Design review of a minibinder against an IclR-ED domain protein

The target was an IclR-ED domain-containing protein from Rhizobiaceae, possibly a single domain of the full protein. Its binding site combined an exposed strand with neighbouring helices and loops.

Target sequence: MGMRLPACCTASGRALLAAMTDEEVKTLYPDEKLPQVTKASTETRTELLAILAEARRKGYAVEKGGTRPHMHSYGARVINSQGRSTAGVAVMLYEGDATPDVESKVVTAVQELANRLSRFGQILA

Starting binder, 66 residues: MKKLIIEVITKEDLEKNKYSEKTRELGKKAVEEAKKIFKIDGIKPELDISDAEEDPDNGIFELKDK

This is the structural model for those sequences.
Amino acid sequence: MGMRLPACCTASGRALLAAMTDEEVKTLYPDEKLPQVTKASTETRTELLAILAEARRKGYAVEKGGTRPHMHSYGARVINSQGRSTAGVAVMLYEGDATPDVESKVVTAVQELANRLSRFGQILA
Amino acid sequence: MKKLIIEVITKEDLEKNKYSEKTRELGKKAVEEAKKIFKIDGIKPELDISDAEEDPDNGIFELKDK
Repeated sequence: MGMRLPACCTASGRALLAAMTDEEVKTLYPDEKLPQVTKASTETRTELLAILAEARRKGYAVEKGGTRPHMHSYGARVINSQGRSTAGVAVMLYEGDATPDVESKVVTAVQELANRLSRFGQILA
Repeated sequence: MKKLIIEVITKEDLEKNKYSEKTRELGKKAVEEAKKIFKIDGIKPELDISDAEEDPDNGIFELKDK
């Protein structure tokens, strides 16, 4: 009932979490077992931390089926004027639409979306 | 028929474990900007952003075909 927001299971949430330290993530998810929204949800915090490290390396987060079956999501962090990550944004589409060509274009587009949202950083504080 | 869904979450949401008004405001801006950006090949840029549905409990903004 009082379930933690499923940021661990969404691309927008993963993009935001990837901008945090591992210690900050562990504070949000103190248990190794993570909330399960679907059968495809990331099961453990250890697995999540590895996913976040990959997202940091790539500059975007990917999530497939973890909150809505058959949906692929691509997320990017939103930074404020001081260079701090204060939000995550993602685009989600049906897996049947997520061909490699479309996926590549969507990743570029979501990174541009996040960049444009950075101009509203004072709203985010 | 293709569907584009926008997700937004803020650091405040994580800290409070609750969707915030700032997230709603950011989500509306994200929908506006996405309409301008997602006019690329393989994506349905004609989705009418005025029909976007909002789910404040999940930070979800759906763009639907008319």

All structures and binding effects described here were predicted by computation, and none was measured.

At the start, the binder's first strand paired with the target's backbone at Gly88, Ala90 and Met92. Its second helix lay along a largely hydrophobic target surface that included Ala109, Leu113, Leu117 and Phe120. Each design was made from the current lead, initially this starting binder, and compared with it.

The first design changed isoleucine 5 to methionine and isoleucine 43 to leucine. Binder Ile5, on the first strand, paired with target Met92, while loop residue Ile43 grazed target Val102 and Val106. With these swaps present, the binder's predicted hold stayed about the same, and neither was kept. The methionine retained the pairing and reached target Arg68 and Met71, while the leucine made no lasting contact.

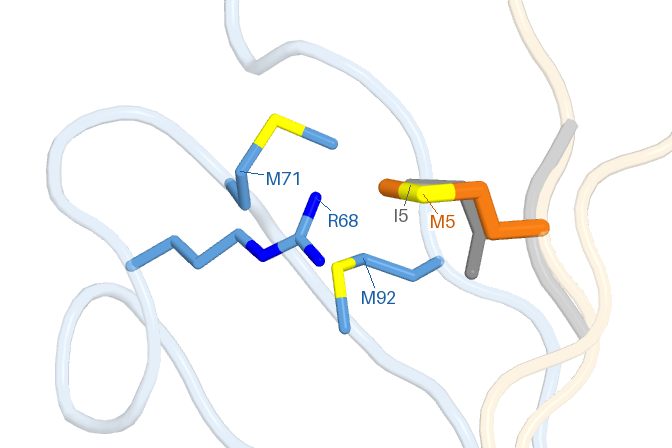
Isoleucine 5 to methionine beside target Arg68, Met71 and Met92, with the old side chain gray, the new one orange and target residues blue. These views use one predicted model apiece and draw its polar contacts as dashes; the text goes by what most predictions agree on, which may be fewer bonds.

In the second helix, the next design changed glutamate 25 to leucine, alanine 34 to leucine and phenylalanine 38 to valine. The old residues had rested on target Ile123, on Leu113, and on Val91 and Ala109, respectively. This variant was predicted to bind about as tightly as the current lead and was set aside. Positions 25 and 38 lost contact, while binder Leu34 brushed target Val91, Ala109 and Leu113, perhaps partly filling the space the ring had left.

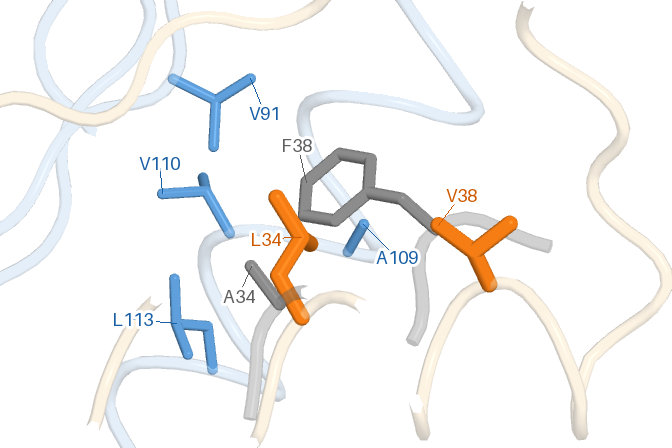
Phenylalanine 38 to valine and alanine 34 to leucine near target Val91, Ala109 and Leu113.

Next came lysine 3 to glutamate, lysine 29 to isoleucine and aspartate 41 to tyrosine. Binder Lys3, in a loop, had grazed target Met92 and Leu93. In the second helix, Lys29 had leaned on target Phe120, and Asp41 had no regular partner. The result was a tighter predicted binder, which became the current lead with all three swaps. Binder Ile29 covered target Leu117 and Phe120, Tyr41 lay against target Thr108 and Ala109, and Glu3 stayed peripheral. Burying more nonpolar surface along the helix was a plausible reason, although no swap was isolated.

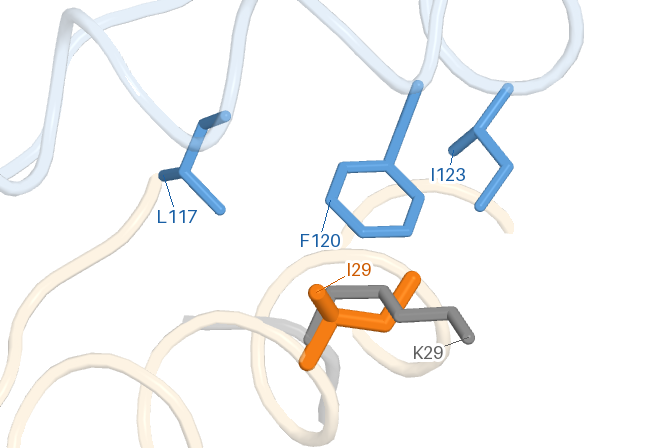
Lysine 29 to isoleucine beside target Leu117, Phe120 and Ile123.

Another design changed tyrosine 19 to tryptophan, alanine 34 to isoleucine and aspartate 57 to tryptophan. In the binder's loops, Tyr19 had touched target Met3 and Leu5, hydrogen bonding to the latter's backbone, and Asp57 had grazed target Arg4. Binder Ala34 had met target Leu113. The combination impaired predicted binding and was dropped. Binder Trp19 lost the tyrosine's contacts, although Ile34 added target Val91 and Ala109 and Trp57 reached target Met1 and Arg4. The extra bulk may have disturbed the fit.

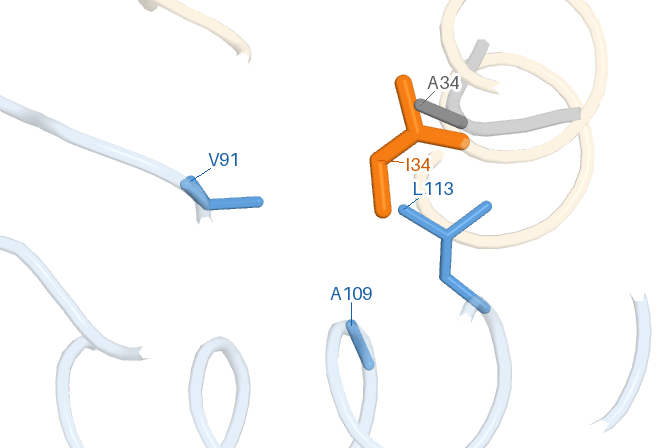
Alanine 34 to isoleucine beside target Val91, Ala109 and Leu113.

Phenylalanine 38 to alanine was then paired with aspartate 55 to glutamine. The ring had covered target Val91 and Ala109, while the aspartate, on the second strand, had no consistent contact. With both swaps in place, the hold was predicted to loosen, and the lead stood. Neither new residue engaged the target. The likely cost was a hydrophobic gap at position 38, this time with no larger residue at 34 to compensate.

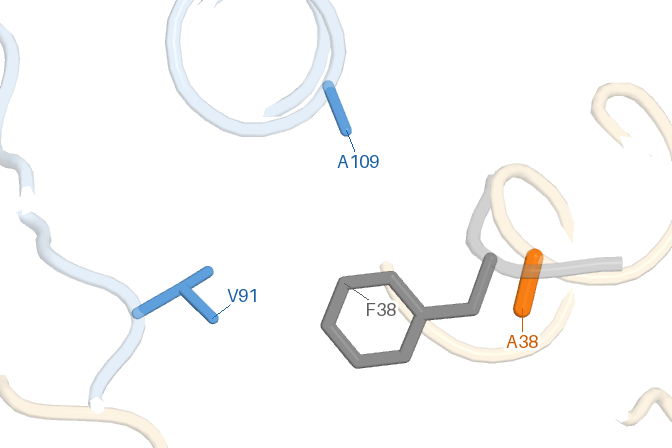
Phenylalanine 38 to alanine beside target Val91 and Ala109.

The following design combined isoleucine 5 to methionine with glutamate 7 to glutamine, both on the first strand. Binder Ile5 had touched target Arg68 and Met92. Binder Glu7 had paired with target Ala90 and hydrogen bonded to Ser12, its backbone and Ser73. This variant bound about as tightly as the current lead in the prediction and was not adopted. The glutamine kept the pairing and one bond to target Ser12 and touched Thr10, while the methionine added target Met71. Gains and losses may have cancelled.

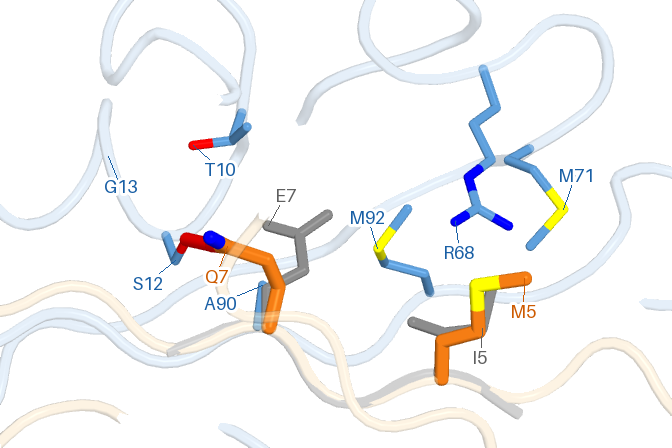
Glutamate 7 to glutamine and isoleucine 5 to methionine near target Thr10, Ser12, Met71 and Met92.

Two loop swaps followed, lysine 18 to histidine and tyrosine 19 to serine. The lysine had brushed target Met3, and the tyrosine had engaged target Met3 and Leu5. The resulting binder was computed to be about as tight as the current lead, which stayed. Both positions lost contact, while binder Leu14 picked up target Met20, suggesting that this loop's contacts were dispensable or easily replaced.

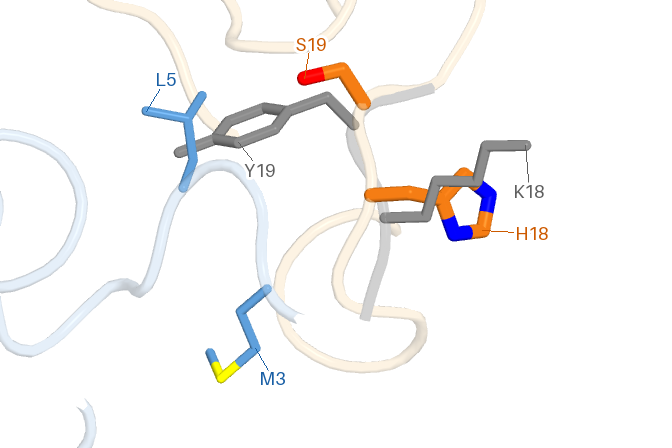
Tyrosine 19 to serine and lysine 18 to histidine near target Met3 and Leu5.

The next swaps were glutamate 3 to glycine, glutamate 7 to aspartate and lysine 36 to tyrosine. Binder Glu7 had bonded to target Ser12 and Ser73, whereas Glu3 had only skimmed target Met71, Met92 and Leu93, and helical Lys36 target Arg116. Together they weakened modelled binding and were discarded. The glycine and tyrosine found no partner, and the aspartate lost the bonds to target Ser73 and the Ser12 backbone. Being one carbon shorter, it probably could not span the same network.

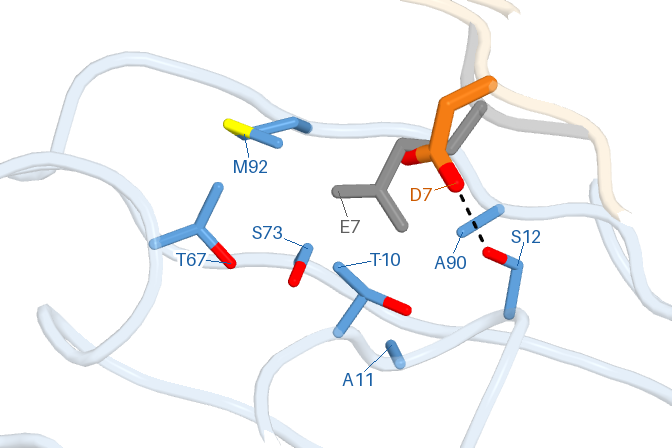
Glutamate 7 to aspartate beside target Ser12, Ser73, Ala90 and Met92.

Isoleucine 37 to proline came with glutamate 62 to alanine. From the second helix, the isoleucine had contacted target Ala109, Glu112, Leu113 and Arg116. The glutamate, on the third strand, had formed a salt bridge with target Arg68. Given these swaps, the binder's grip was expected to loosen, so neither was retained. The salt bridge and the position 37 contact with target Leu113 disappeared. Proline lacks a backbone amide hydrogen and may also have distorted the helix.

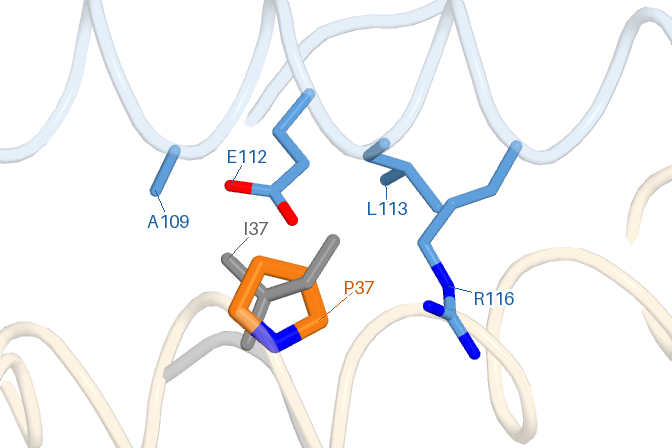
Isoleucine 37 to proline beside target Ala109, Glu112, Leu113 and Arg116.

On the first strand, one design changed isoleucine 6 to tyrosine and isoleucine 9 to serine. Binder Ile6 had lightly touched target Val89, Ala90 and Val91, while Ile9 had nestled among target Met3, Ala7, Ser12, Gly13 and Gly88. This variant was predicted to bind far less tightly than the current lead and was rejected. The tyrosine met target Val91. The serine kept the pairing with target Gly88 and hydrogen bonded to Ser12, but gave up most of the packing. Either that loss or the bulky ring could have been responsible.

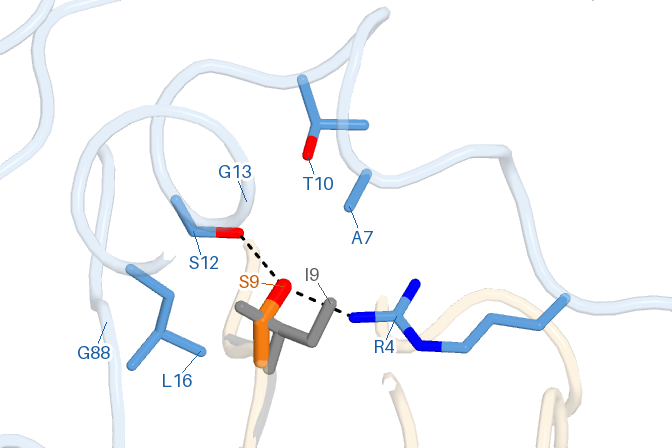
Isoleucine 9 to serine beside target Ala7, Ser12, Gly13 and Gly88.

Isoleucine 9 to serine then appeared with aspartate 55 to tyrosine. The isoleucine had filled the same pocket, and the aspartate had no stable contact. This pair gave about as tight a predicted binder as the current lead and was not carried forward. The serine behaved as before, the tyrosine grazed target Arg68, and binder Glu3 formed a salt bridge with that arginine. The comparison pointed toward binder Tyr6 in the previous large loss, although compensation here could not be excluded.

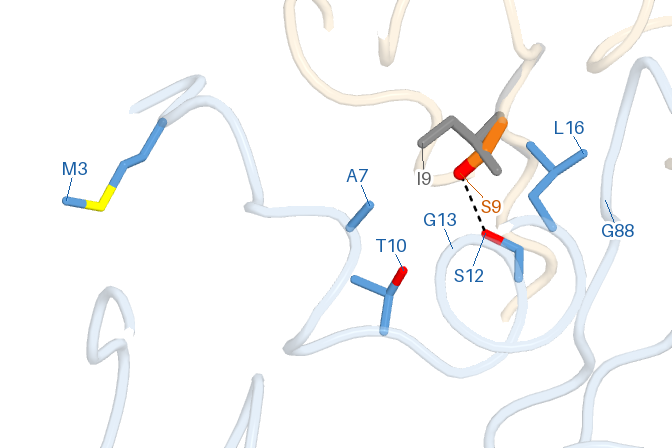
Isoleucine 9 to serine beside target Met3, Thr10, Ser12 and Gly88.

Valine 8 to alanine was tried with glutamate 62 to threonine. The valine, on the first strand, had skimmed target Ser12, Gly88 and Val89, and the glutamate had bridged to target Arg68. The swaps hardly moved predicted binding, and the lead was unchanged. The alanine kept the same light contacts. The threonine lost the salt bridge, but binder Glu3 took it over, which may have covered the loss.

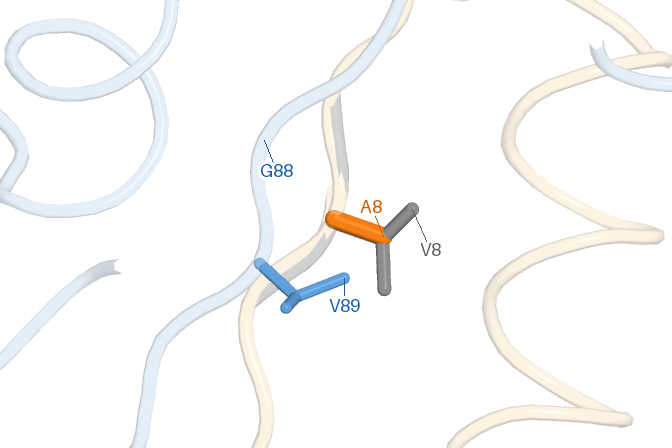
Valine 8 to alanine beside target Gly88 and Val89.

A further design changed isoleucine 9 to valine and glutamate 33 to methionine. The isoleucine had occupied the pocket by target Ser12, and the glutamate, in the second helix, had formed a salt bridge with target Arg116. With both present, the modelled hold loosened, and they were dropped. The valine no longer reached target Met3, Ala7 or Gly13, while the methionine spread over target Leu113, Arg116, Leu117 and Phe120. That added packing apparently did not make up for the emptier pocket, the lost charge pair, or both.

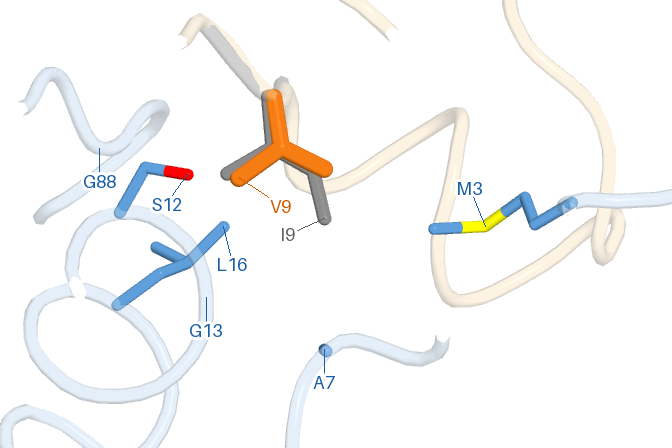
Isoleucine 9 to valine beside target Met3, Ala7, Ser12 and Gly13.

Leucine 4 to isoleucine was combined with isoleucine 5 to methionine at the start of the first strand. Binder Leu4 had only brushed target Val91, Met92 and Leu93, while Ile5 had rested on target Arg68 and Met92. This variant was predicted to bind more tightly than the current lead and replaced it. Binder Ile4 settled against target Val91, and Met5 kept its predecessor's contacts, although binder Glu62 lost its salt bridge. Beta-branched isoleucine suits strands, and earlier designs with Met5 had been neutral, so Ile4 seemed the likelier contributor, though it was never tested alone.

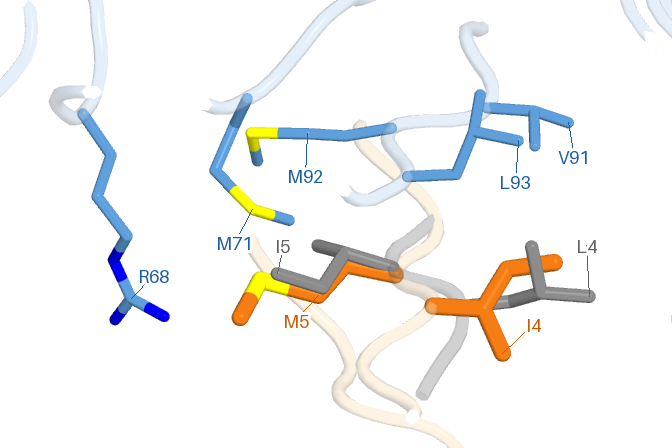
Isoleucine 5 to methionine and leucine 4 to isoleucine near target Arg68, Val91 and Met92.

Next were lysine 11 to leucine, in the first helix, and isoleucine 40 to lysine, in the second. Binder Lys11 had touched target Thr86 and bonded to its backbone, while Ile40 had grazed target Arg116. The result was a looser predicted binder than the current lead and was not kept. The leucine preserved the old contacts. The new lysine bridged to target Glu112 but sat near the positive Arg116, where repulsion may have offset the gain. Binder Ile4 also lost target Val91, and binder Lys44 lost its salt bridge to target Asp97.

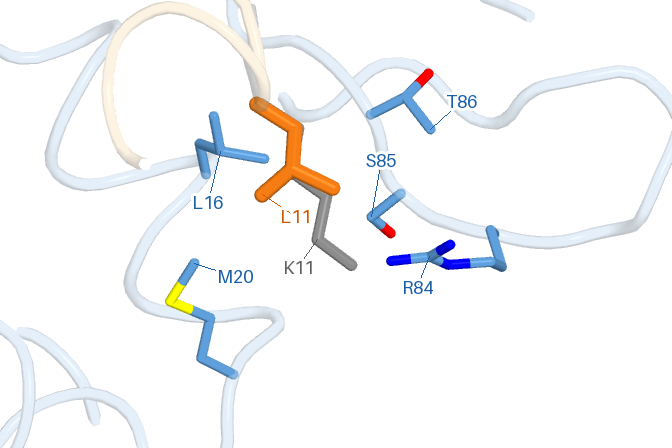
Lysine 11 to leucine beside target Leu16, Met20 and Thr86.

Another design joined glutamate 7 to glutamine, lysine 11 to leucine and isoleucine 43 to leucine. In this lead, the glutamate had bonded to target Ser12 and Ser73 and the backbone of Ala11 and Ser12. The lysine had met target Thr86, and the isoleucine target Lys105 and Val106. The set impaired computed binding and was left behind. Both leucines kept their partners, but the glutamine lost target Ser73 and those two backbone bonds. The thinner network may have contributed, as may the renewed loss of the binder's Ile4 and Lys44 contacts.

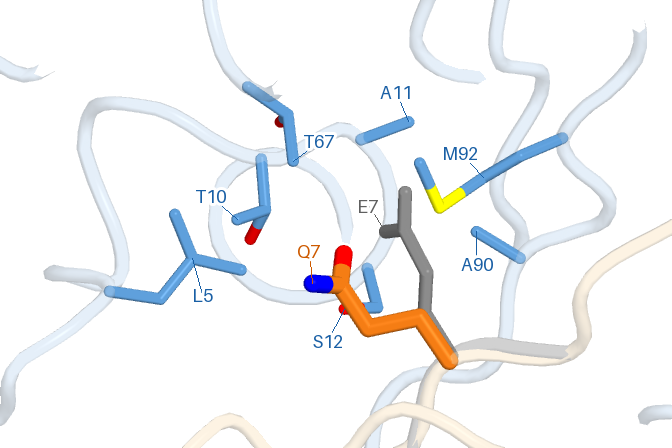
Glutamate 7 to glutamine beside target Thr10, Ala11, Ser12 and Met92.

Isoleucine 40 to lysine was then paired with proline 45 to serine. The isoleucine had skimmed target Arg116, and the loop proline had no persistent contact. With these swaps, the hold was predicted to slacken, and the lead stood. The lysine again lay between target Glu112 and Arg116, and binder Ile4 and Lys44 again lost their partners. Two losses sharing this swap suggested that a positive charge suited the spot poorly.

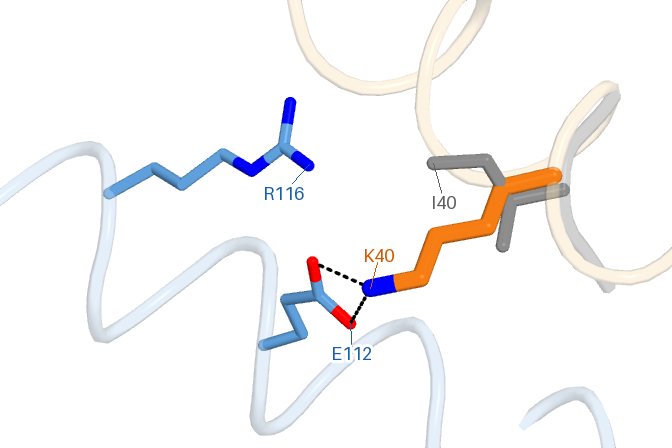
Isoleucine 40 to lysine beside target Glu112 and Arg116.

Glutamate 7 to glutamine was also combined with alanine 34 to leucine. The glutamate had held the network around target Ser12, and the alanine had just reached target Leu113. This variant was computed to bind far less tightly than the current lead and was discarded. The glutamine retained only target Ala90. The leucine pressed on target Val91 and Leu113, while binder Ile4 and Phe38 both lost Val91. Since Leu34 had been tolerated alongside a valine at 38, crowding against the larger ring was a reasonable inference.

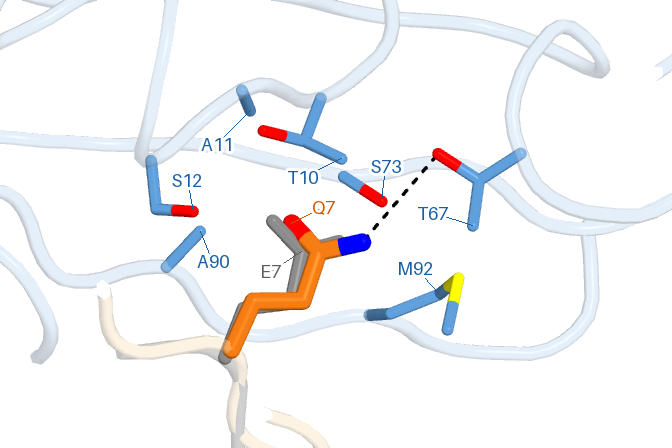
Glutamate 7 to glutamine beside target Ala11, Ser12, Ser73 and Ala90.

The same swaps, glutamate 7 to glutamine and alanine 34 to leucine, were tried with glutamate 62 to threonine. The first two positions had faced target Ser12 and Leu113 as before, and binder Glu62 had no regular partner in this lead. The resulting binder was predicted to be looser than the current lead and was not adopted. Binder Ile4 and Phe38 again lost target Val91, and the threonine stayed unengaged. The glutamine bonded to target Thr10 and Ser12, perhaps softening the loss, but the contacts did not explain how the threonine could cause that.

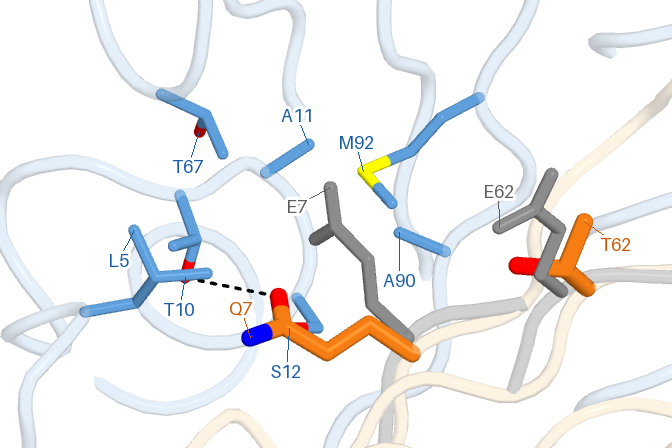
Glutamate 7 to glutamine and glutamate 62 to threonine, with target Thr10, Ser12, Thr67 and Ala90.

The best design overall carried lysine 3 to glutamate, leucine 4 to isoleucine, isoleucine 5 to methionine, lysine 29 to isoleucine and aspartate 41 to tyrosine. It was predicted to bind far better than the starting binder, with a confidently modelled interface.

Final sequence: MKEIMIEVITKEDLEKNKYSEKTRELGKIAVEEAKKIFKIYGIKPELDISDAEEDPDNGIFELKDK

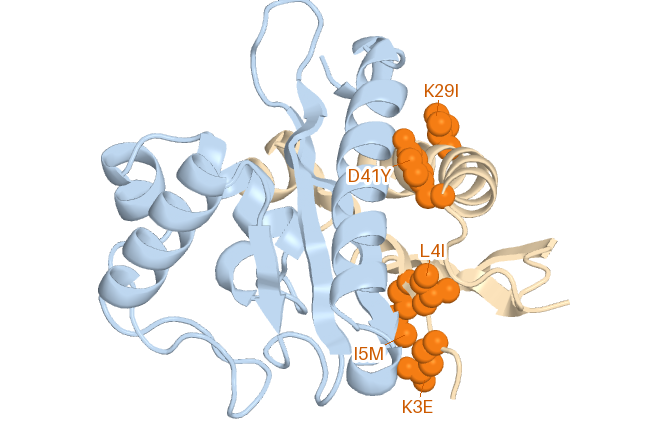
The whole final complex, with the target pale blue, the binder pale orange and side chains that differ from the start as orange spheres.

The predictions favored a binder strand paired with target Gly88, Ala90 and Met92, carrying isoleucine at 4 against target Val91 and methionine at 5. Glutamate at 7 made the fullest hydrogen bond network around target Ser12 and Ser73, and no design with aspartate or glutamine there improved on its lead. Isoleucine filled the pocket at 9 best, although serine was tolerated once.

Along the binder's second helix, they favored hydrophobic or aromatic side chains: Ile29 on target Leu117 and Phe120, Ile37 on target Ala109 and Leu113, Phe38 on target Val91, and Tyr41 on target Thr108 and Ala109. They also favored keeping glutamate at 33 opposite target Arg116, and a small residue at 34 while 38 stayed large. Binder positions 8, 18, 19 and 62 accepted some substitutions. The changes to avoid, all inferred from combined swaps, were tyrosine at 6, proline at 37, lysine at 40, and either emptying or overfilling the space that positions 34 and 38 shared.